The binder covers a surface of the putative ATP-dependent zinc protease domain-containing protein where an acidic helix adjoins a largely nonpolar loop and strand, with basic side chains around the rim. The binder is a nanobody of 116 residues, numbered sequentially along its chain rather than by an antibody convention.

Target sequence: MFAIMKKNKVIVGLTEPVIVIGKDSIGSIAKFDTGAARSSIDEGLAEKACLGPVVRWVRIRSSSLGIQYQRRPVVKAELEIKGKKIKAEVNLAKRSHSSLKVLIGRDIIHGNFIIDIDETHESHKECDLREKW

Starting nanobody: EVQLVESGGGLVQAGGSLRLSCAASGSLSNVRYEGWYRQAPGKQRVVVASITSRGSTQYSNSVKGRFTISRDNAKNTVYLQMNSLKPEDTAVYYCWLWKLYVGPYWGQGTQVTVSS

All structures and binding effects described here are computed, not measured. Each mutant is compared with the parent, the best design up to that point. Substitutions always refer to the binder.

## Mutant 1: Y33F, T52K, G103P

Binder Tyr33 (CDR1) hydrogen-bonds to the target's Leu51 backbone and touches Val54 and Leu92. Thr52 (CDR2) rests against target Gly52 and Pro53, while Gly103 (CDR3) has no stable contact. Computed binding goes down sharply, and no reliable complex emerges. The missing hydroxyl, the long lysine or the rigid proline could each be responsible.

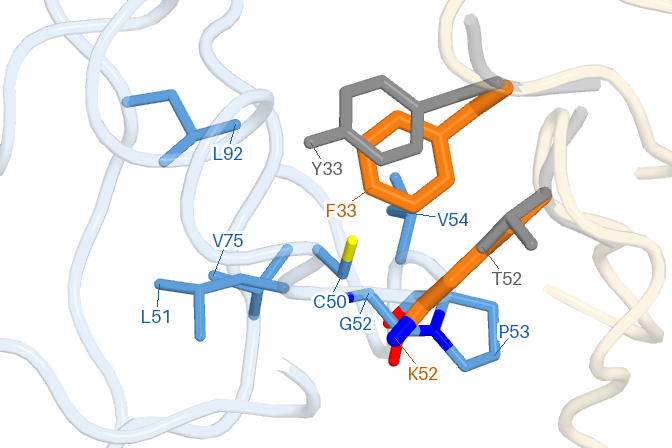
Y33F and T52K overlaid on the parent's pose near target Leu51, Pro53 and Val54, with old side chains gray, new ones orange and target residues blue. Here and below, any dashes link polar atoms that lie close in one sampled model; the text counts only contacts that most of the models share.

## Mutant 2: R54Q, Q58H

In CDR2, Arg54 touches target Cys50 and lies near the like-charged Lys23, while Gln58 contacts Pro53 and Val55. Computed binding goes up, and this mutant becomes the parent. Gln54 only grazes Cys50, and His58 keeps the contacts of the glutamine. Relief of charge repulsion may help, but the substitutions are not tested separately.

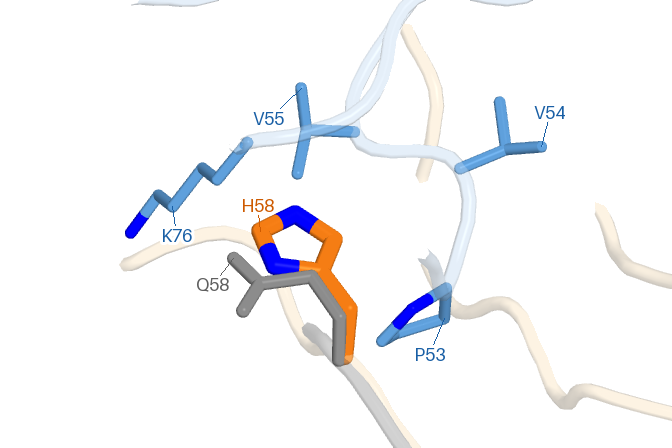
Q58H beside target Pro53 and Val55.

## Mutant 3: S50K, I51L, G103H

Binder Ser50 (CDR2) touches target Val54 and hydrogen-bonds to its backbone. Ile51 and Gly103 only brush target Pro53 and Lys94, respectively. The result is a large drop in computed binding, with no dependable pose. Lysine probably fits poorly in the serine's place, although the other substitutions may contribute.

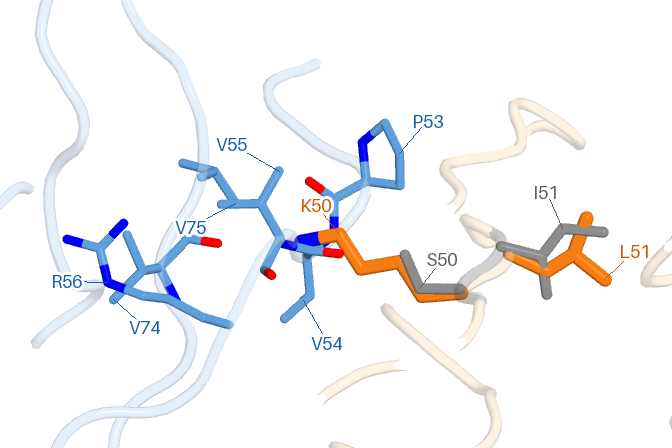
S50K and I51L overlaid on the parent's pose near target Pro53, Val54 and Val55.

## Mutant 4: Y33T, W96F

Binder Tyr33 and Trp96 (CDR3) both contact target Val54, and the tryptophan also meets target Trp57. With both made smaller, computed binding goes far down and the placement becomes uncertain. Thinner coverage of this nonpolar patch is a plausible cause.

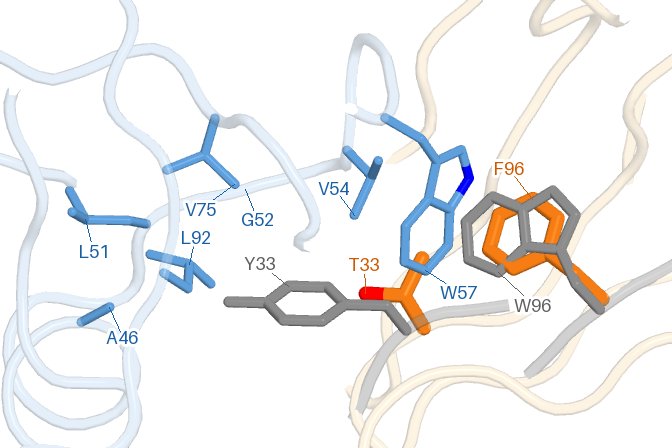
Y33T and W96F overlaid on the parent's pose near target Leu51, Val54 and Trp57.

## Mutant 5: Y33H, W98F

Tyr33 is replaced along with Trp98 (CDR3), which hydrogen-bonds to target Glu43 and lies against Glu43, Trp57 and Pro73. Computed binding goes down steeply. The binder shifts, bringing His33 against target Val54 and Pro73, and Phe98 against Trp57 and Arg71 through Pro73. Neither keeps its predecessor's hydrogen bond, which may explain the slip, and a new salt bridge from binder Arg32 to target Glu43 does not compensate.

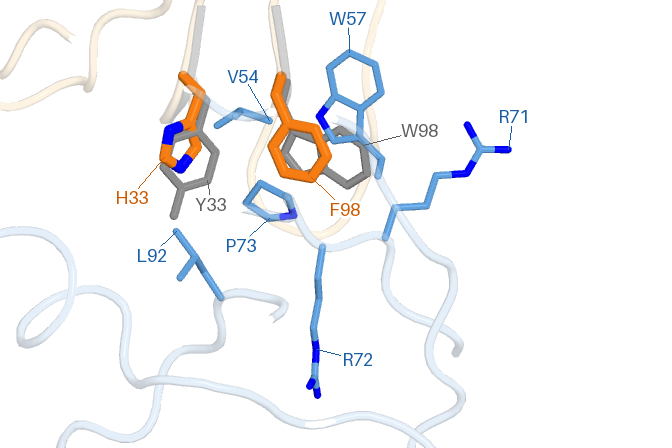
W98F and Y33H near target Val54, Trp57 and Pro73, with the parent overlaid on the new pose.

## Mutant 6: Y33K, V102Q

This mutant exchanges Tyr33, the partner of target Leu51, and Val102 (CDR3), whose backbone hydrogen-bonds to target Lys94. Computed binding falls heavily, leaving no trustworthy pose. A flexible, charged lysine probably suits the nonpolar surroundings of position 33 poorly, but its effect is not isolated.

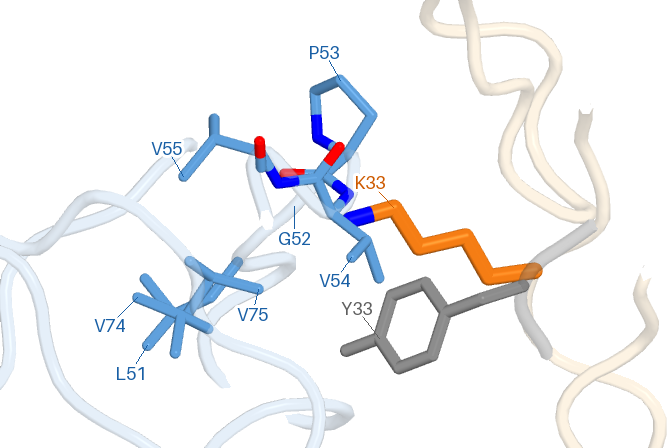
Y33K overlaid on the parent's pose near target Leu51 and Val54.

## Mutant 7: R32L, Y101G, V102S

Binder Arg32 (CDR1) touches target Glu47. Tyr101 (CDR3) contacts Asp42, Glu43, Gly44, Lys94 and Ser96, hydrogen-bonding to the first three, and the Val102 backbone bonds to Lys94. Computed binding goes up, and all three substitutions are carried forward.

Leu32 still touches Glu47, Gly101 keeps the backbone bond to Glu43, and Ser102 only skims Lys94. Binder Tyr33 gains contact with target Leu51, while Trp98 no longer lies against Glu43 but retains its hydrogen bond. The contacts do not readily explain the gain, though they show that the tyrosine at 101 is dispensable in this combination.

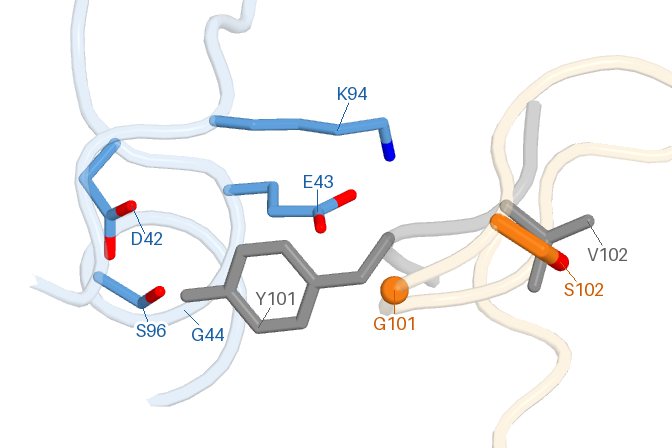
Y101G and V102S beside target Asp42, Glu43 and Lys94.

## Mutant 8: W96I

Binder Trp96 spans target Val54 and Trp57. This single substitution sends computed binding far down, and the complex cannot be placed reliably. Hydrophobicity alone seems insufficient, since isoleucine lacks the reach and flat face of the indole ring.

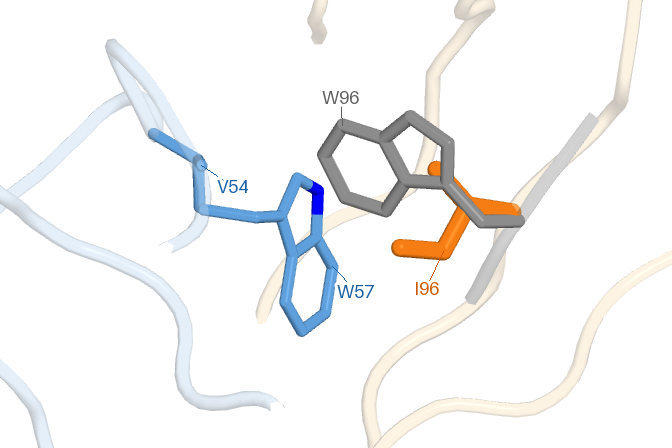
W96I overlaid on the parent's pose near target Val54 and Trp57.

## Mutant 9: L32A, Y33S, L100F

Binder Leu32 touches target Glu47, Tyr33 covers Leu51, Val54 and Leu92, and Leu100 (CDR3) meets Glu43. Computed binding goes down, though a pose persists. Ala32 has no stable partner, Ser33 reaches only Val54, and Phe100 contacts Glu47 instead of Glu43. Binder Trp98 gains packing with Glu43 and Leu92 but loses its hydrogen bond. Reduced CDR1 coverage probably contributes to the decline.

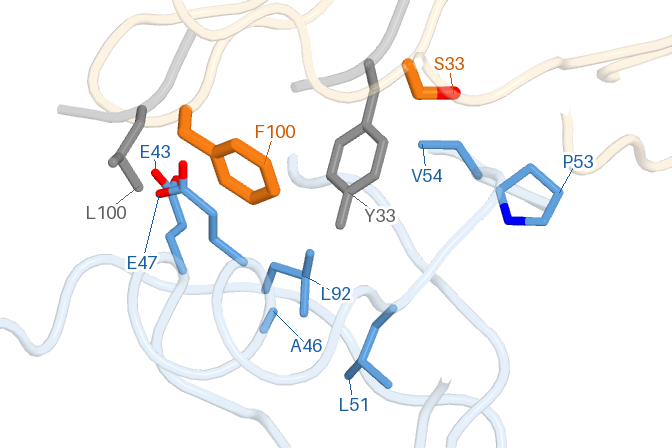
Y33S and L100F near target Glu43, Glu47, Leu51 and Val54.

## Mutant 10: S50A

Alanine removes only the hydroxyl of binder Ser50, which bonds to the target's Val54 backbone. The fall in computed binding is large, and no credible pose remains. Because alanine adds no bulk, loss of that hydrogen bond is the likely cause.

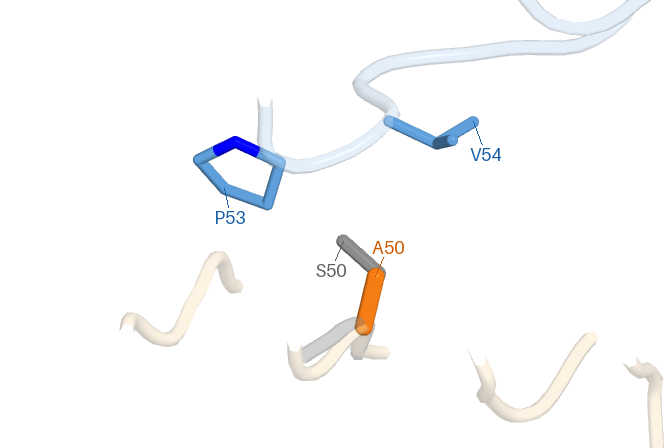
S50A overlaid on the parent's pose near target Pro53 and Val54.

## Mutant 11: S56D

Binder Ser56 (CDR2) makes only glancing contact with target Pro53. Computed binding is essentially unchanged, so the parent stays. Asp56 forms a salt bridge with target Lys23, and binder Gln54 and Gly101 gain hydrogen bonds to Lys23 and Lys94, respectively. Trp98 loses its bond to Glu43, however. These effects may cancel, or an exposed salt bridge may simply be worth little.

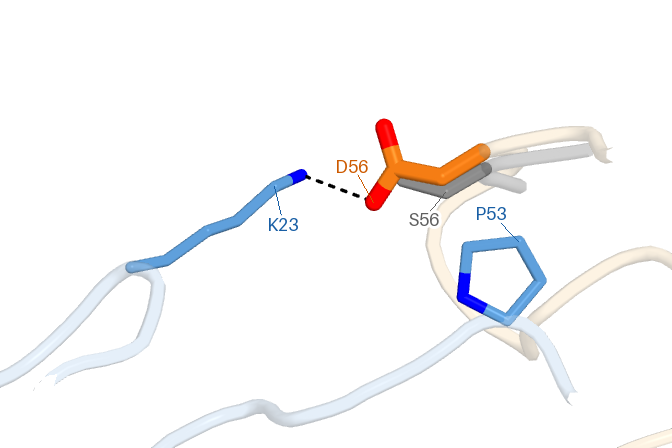
S56D beside target Lys23 and Pro53.

## Mutant 12: L32A, H58P, L100E

Binder Leu32 and Leu100 touch Glu47 and Glu43 on the target helix, and His58 lies against Pro53 and Val55. Computed binding goes down markedly, without a well-defined pose. Glu100 could be repelled by the acidic helix and proline could distort the binder's backbone, but their effects cannot be separated from that of L32A.

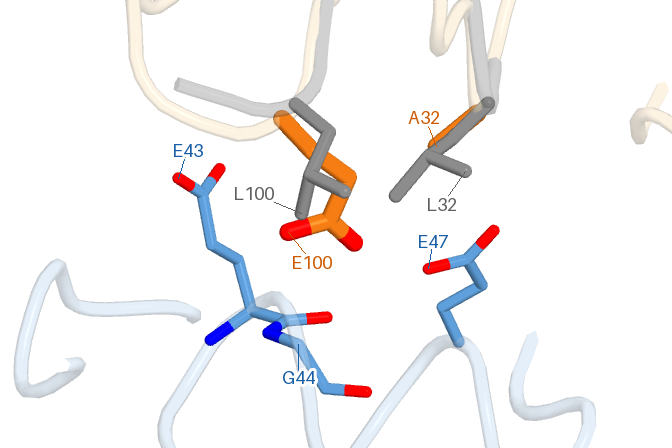
L100E and L32A overlaid on the parent's pose near target Glu43 and Glu47.

## Mutant 13: S50G, T57G, G101E

Binder Ser50 bonds to the target's Val54 backbone, Thr57 (CDR2) grazes Pro53, and the Gly101 backbone bonds to Glu43. A severe drop in computed binding follows, with no reliable placement. Losing the Ser50 hydroxyl may suffice, as with S50A, and Glu101 would also bring negative charge near target Asp42 and Glu43.

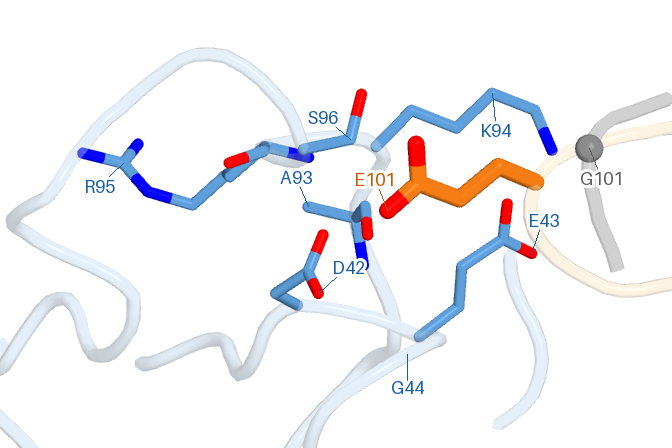
G101E overlaid on the parent's pose near target Asp42, Glu43 and Lys94.

## Mutant 14: Q54R, H58G

Binder Gln54 lightly touches target Lys23 and Cys50, and His58 contacts Pro53 and Val55. Computed binding holds about level, and the parent is retained. Arg54 regains contact with Cys50, while Gly58 only brushes Pro53. Unless the effects offset each other, both positions are tolerant, which weakens the charge explanation for mutant 2.

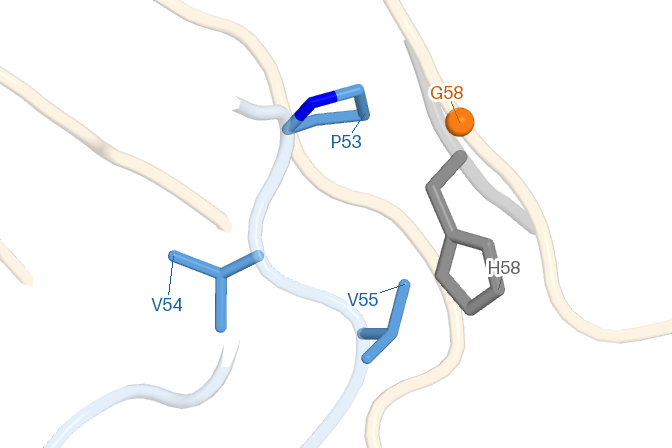
H58G beside target Pro53 and Val55.

## Mutant 15: W96Y

Tyrosine replaces binder Trp96, the partner of target Val54 and Trp57. Computed binding goes down, less drastically than with isoleucine. Tyr96 keeps the contact with Trp57 but loses Val54, suggesting that a single ring is too small to cover both.

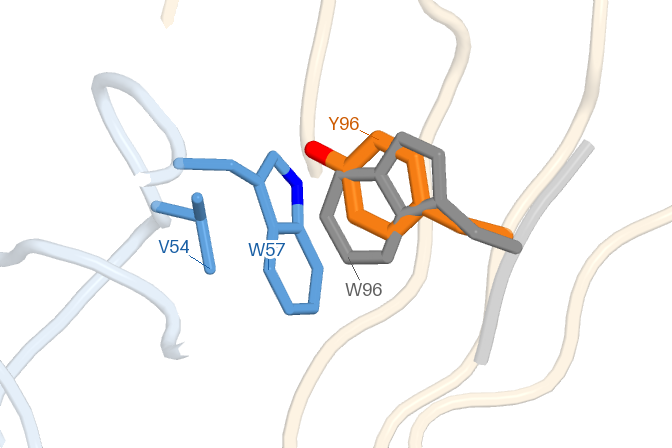
W96Y beside target Val54 and Trp57.

## Mutant 16: S56M

Binder Ser56, at the fringe of the interface near target Pro53, becomes methionine. There is no appreciable change in computed binding, and the serine stays. Met56 also just grazes Pro53, so this position appears too peripheral for either added bulk or charge to matter much.

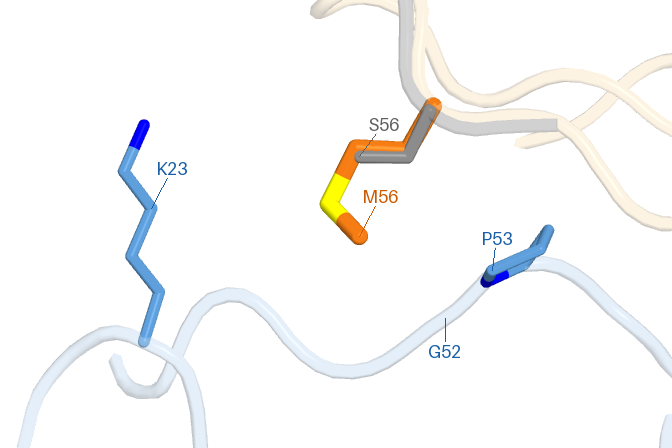
S56M near target Lys23, Gly52 and Pro53.

## Mutant 17: W98Y

Binder Trp98 hydrogen-bonds to target Glu43 and rests against Trp57 and Pro73. With tyrosine here, computed binding goes up, and the substitution is kept. Tyr98 preserves these interactions, while framework Arg45 gains contact with target Arg71 and the Gly101 backbone bonds to Lys94. A smaller ring that still donates a hydrogen bond may let the binder seat better. Phenylalanine, tried only alongside Y33H, has no such donor.

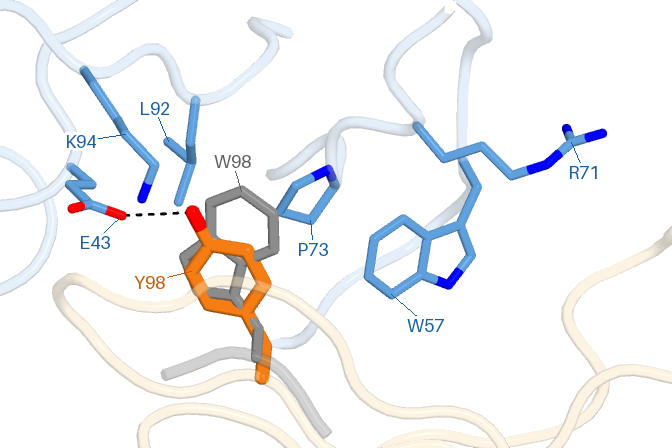
W98Y among target Glu43, Trp57 and Pro73.

## The resulting design

Mutant 17 is the best design overall. It carries R32L, R54Q, Q58H, W98Y, Y101G and V102S, has a confidently modelled interface, and is predicted to bind far better than the starting nanobody.

Final sequence: EVQLVESGGGLVQAGGSLRLSCAASGSLSNVLYEGWYRQAPGKQRVVVASITSQGSTHYSNSVKGRFTISRDNAKNTVYLQMNSLKPEDTAVYYCWLYKLGSGPYWGQGTQVTVSS

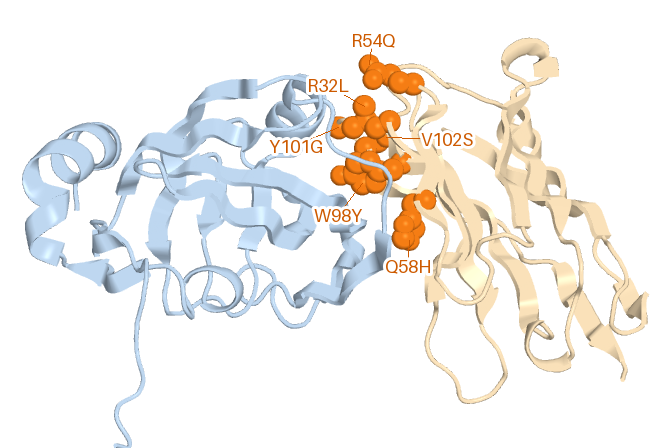
The final complex, with the target pale blue, the binder pale orange and side chains that differ from the start as orange spheres.

## What this target asks of a binder

The predictions favor a binder that covers target Val54 and Trp57 with aromatic rings and hydrogen-bonds to the adjacent loop backbone. Single substitutions give the firmest evidence: position 50 favors serine with its hydroxyl, position 96 the broad ring of tryptophan, and position 98 tyrosine, which bonds to target Glu43. Tyr33 also appears important, since every mutant replacing it has lower computed binding, although it is never changed alone.

Elsewhere, the favored design places leucines at 32 and 100 against the acidic helix and small residues at 101 and 102, choices supported only in combination. Position 56 is permissive, and 54 and 58 may be too. The predictions argue against removing the Ser50 hydroxyl, shrinking Trp96 or replacing Tyr33 and, less certainly, against placing acidic side chains at 100 or 101 beside target Glu43.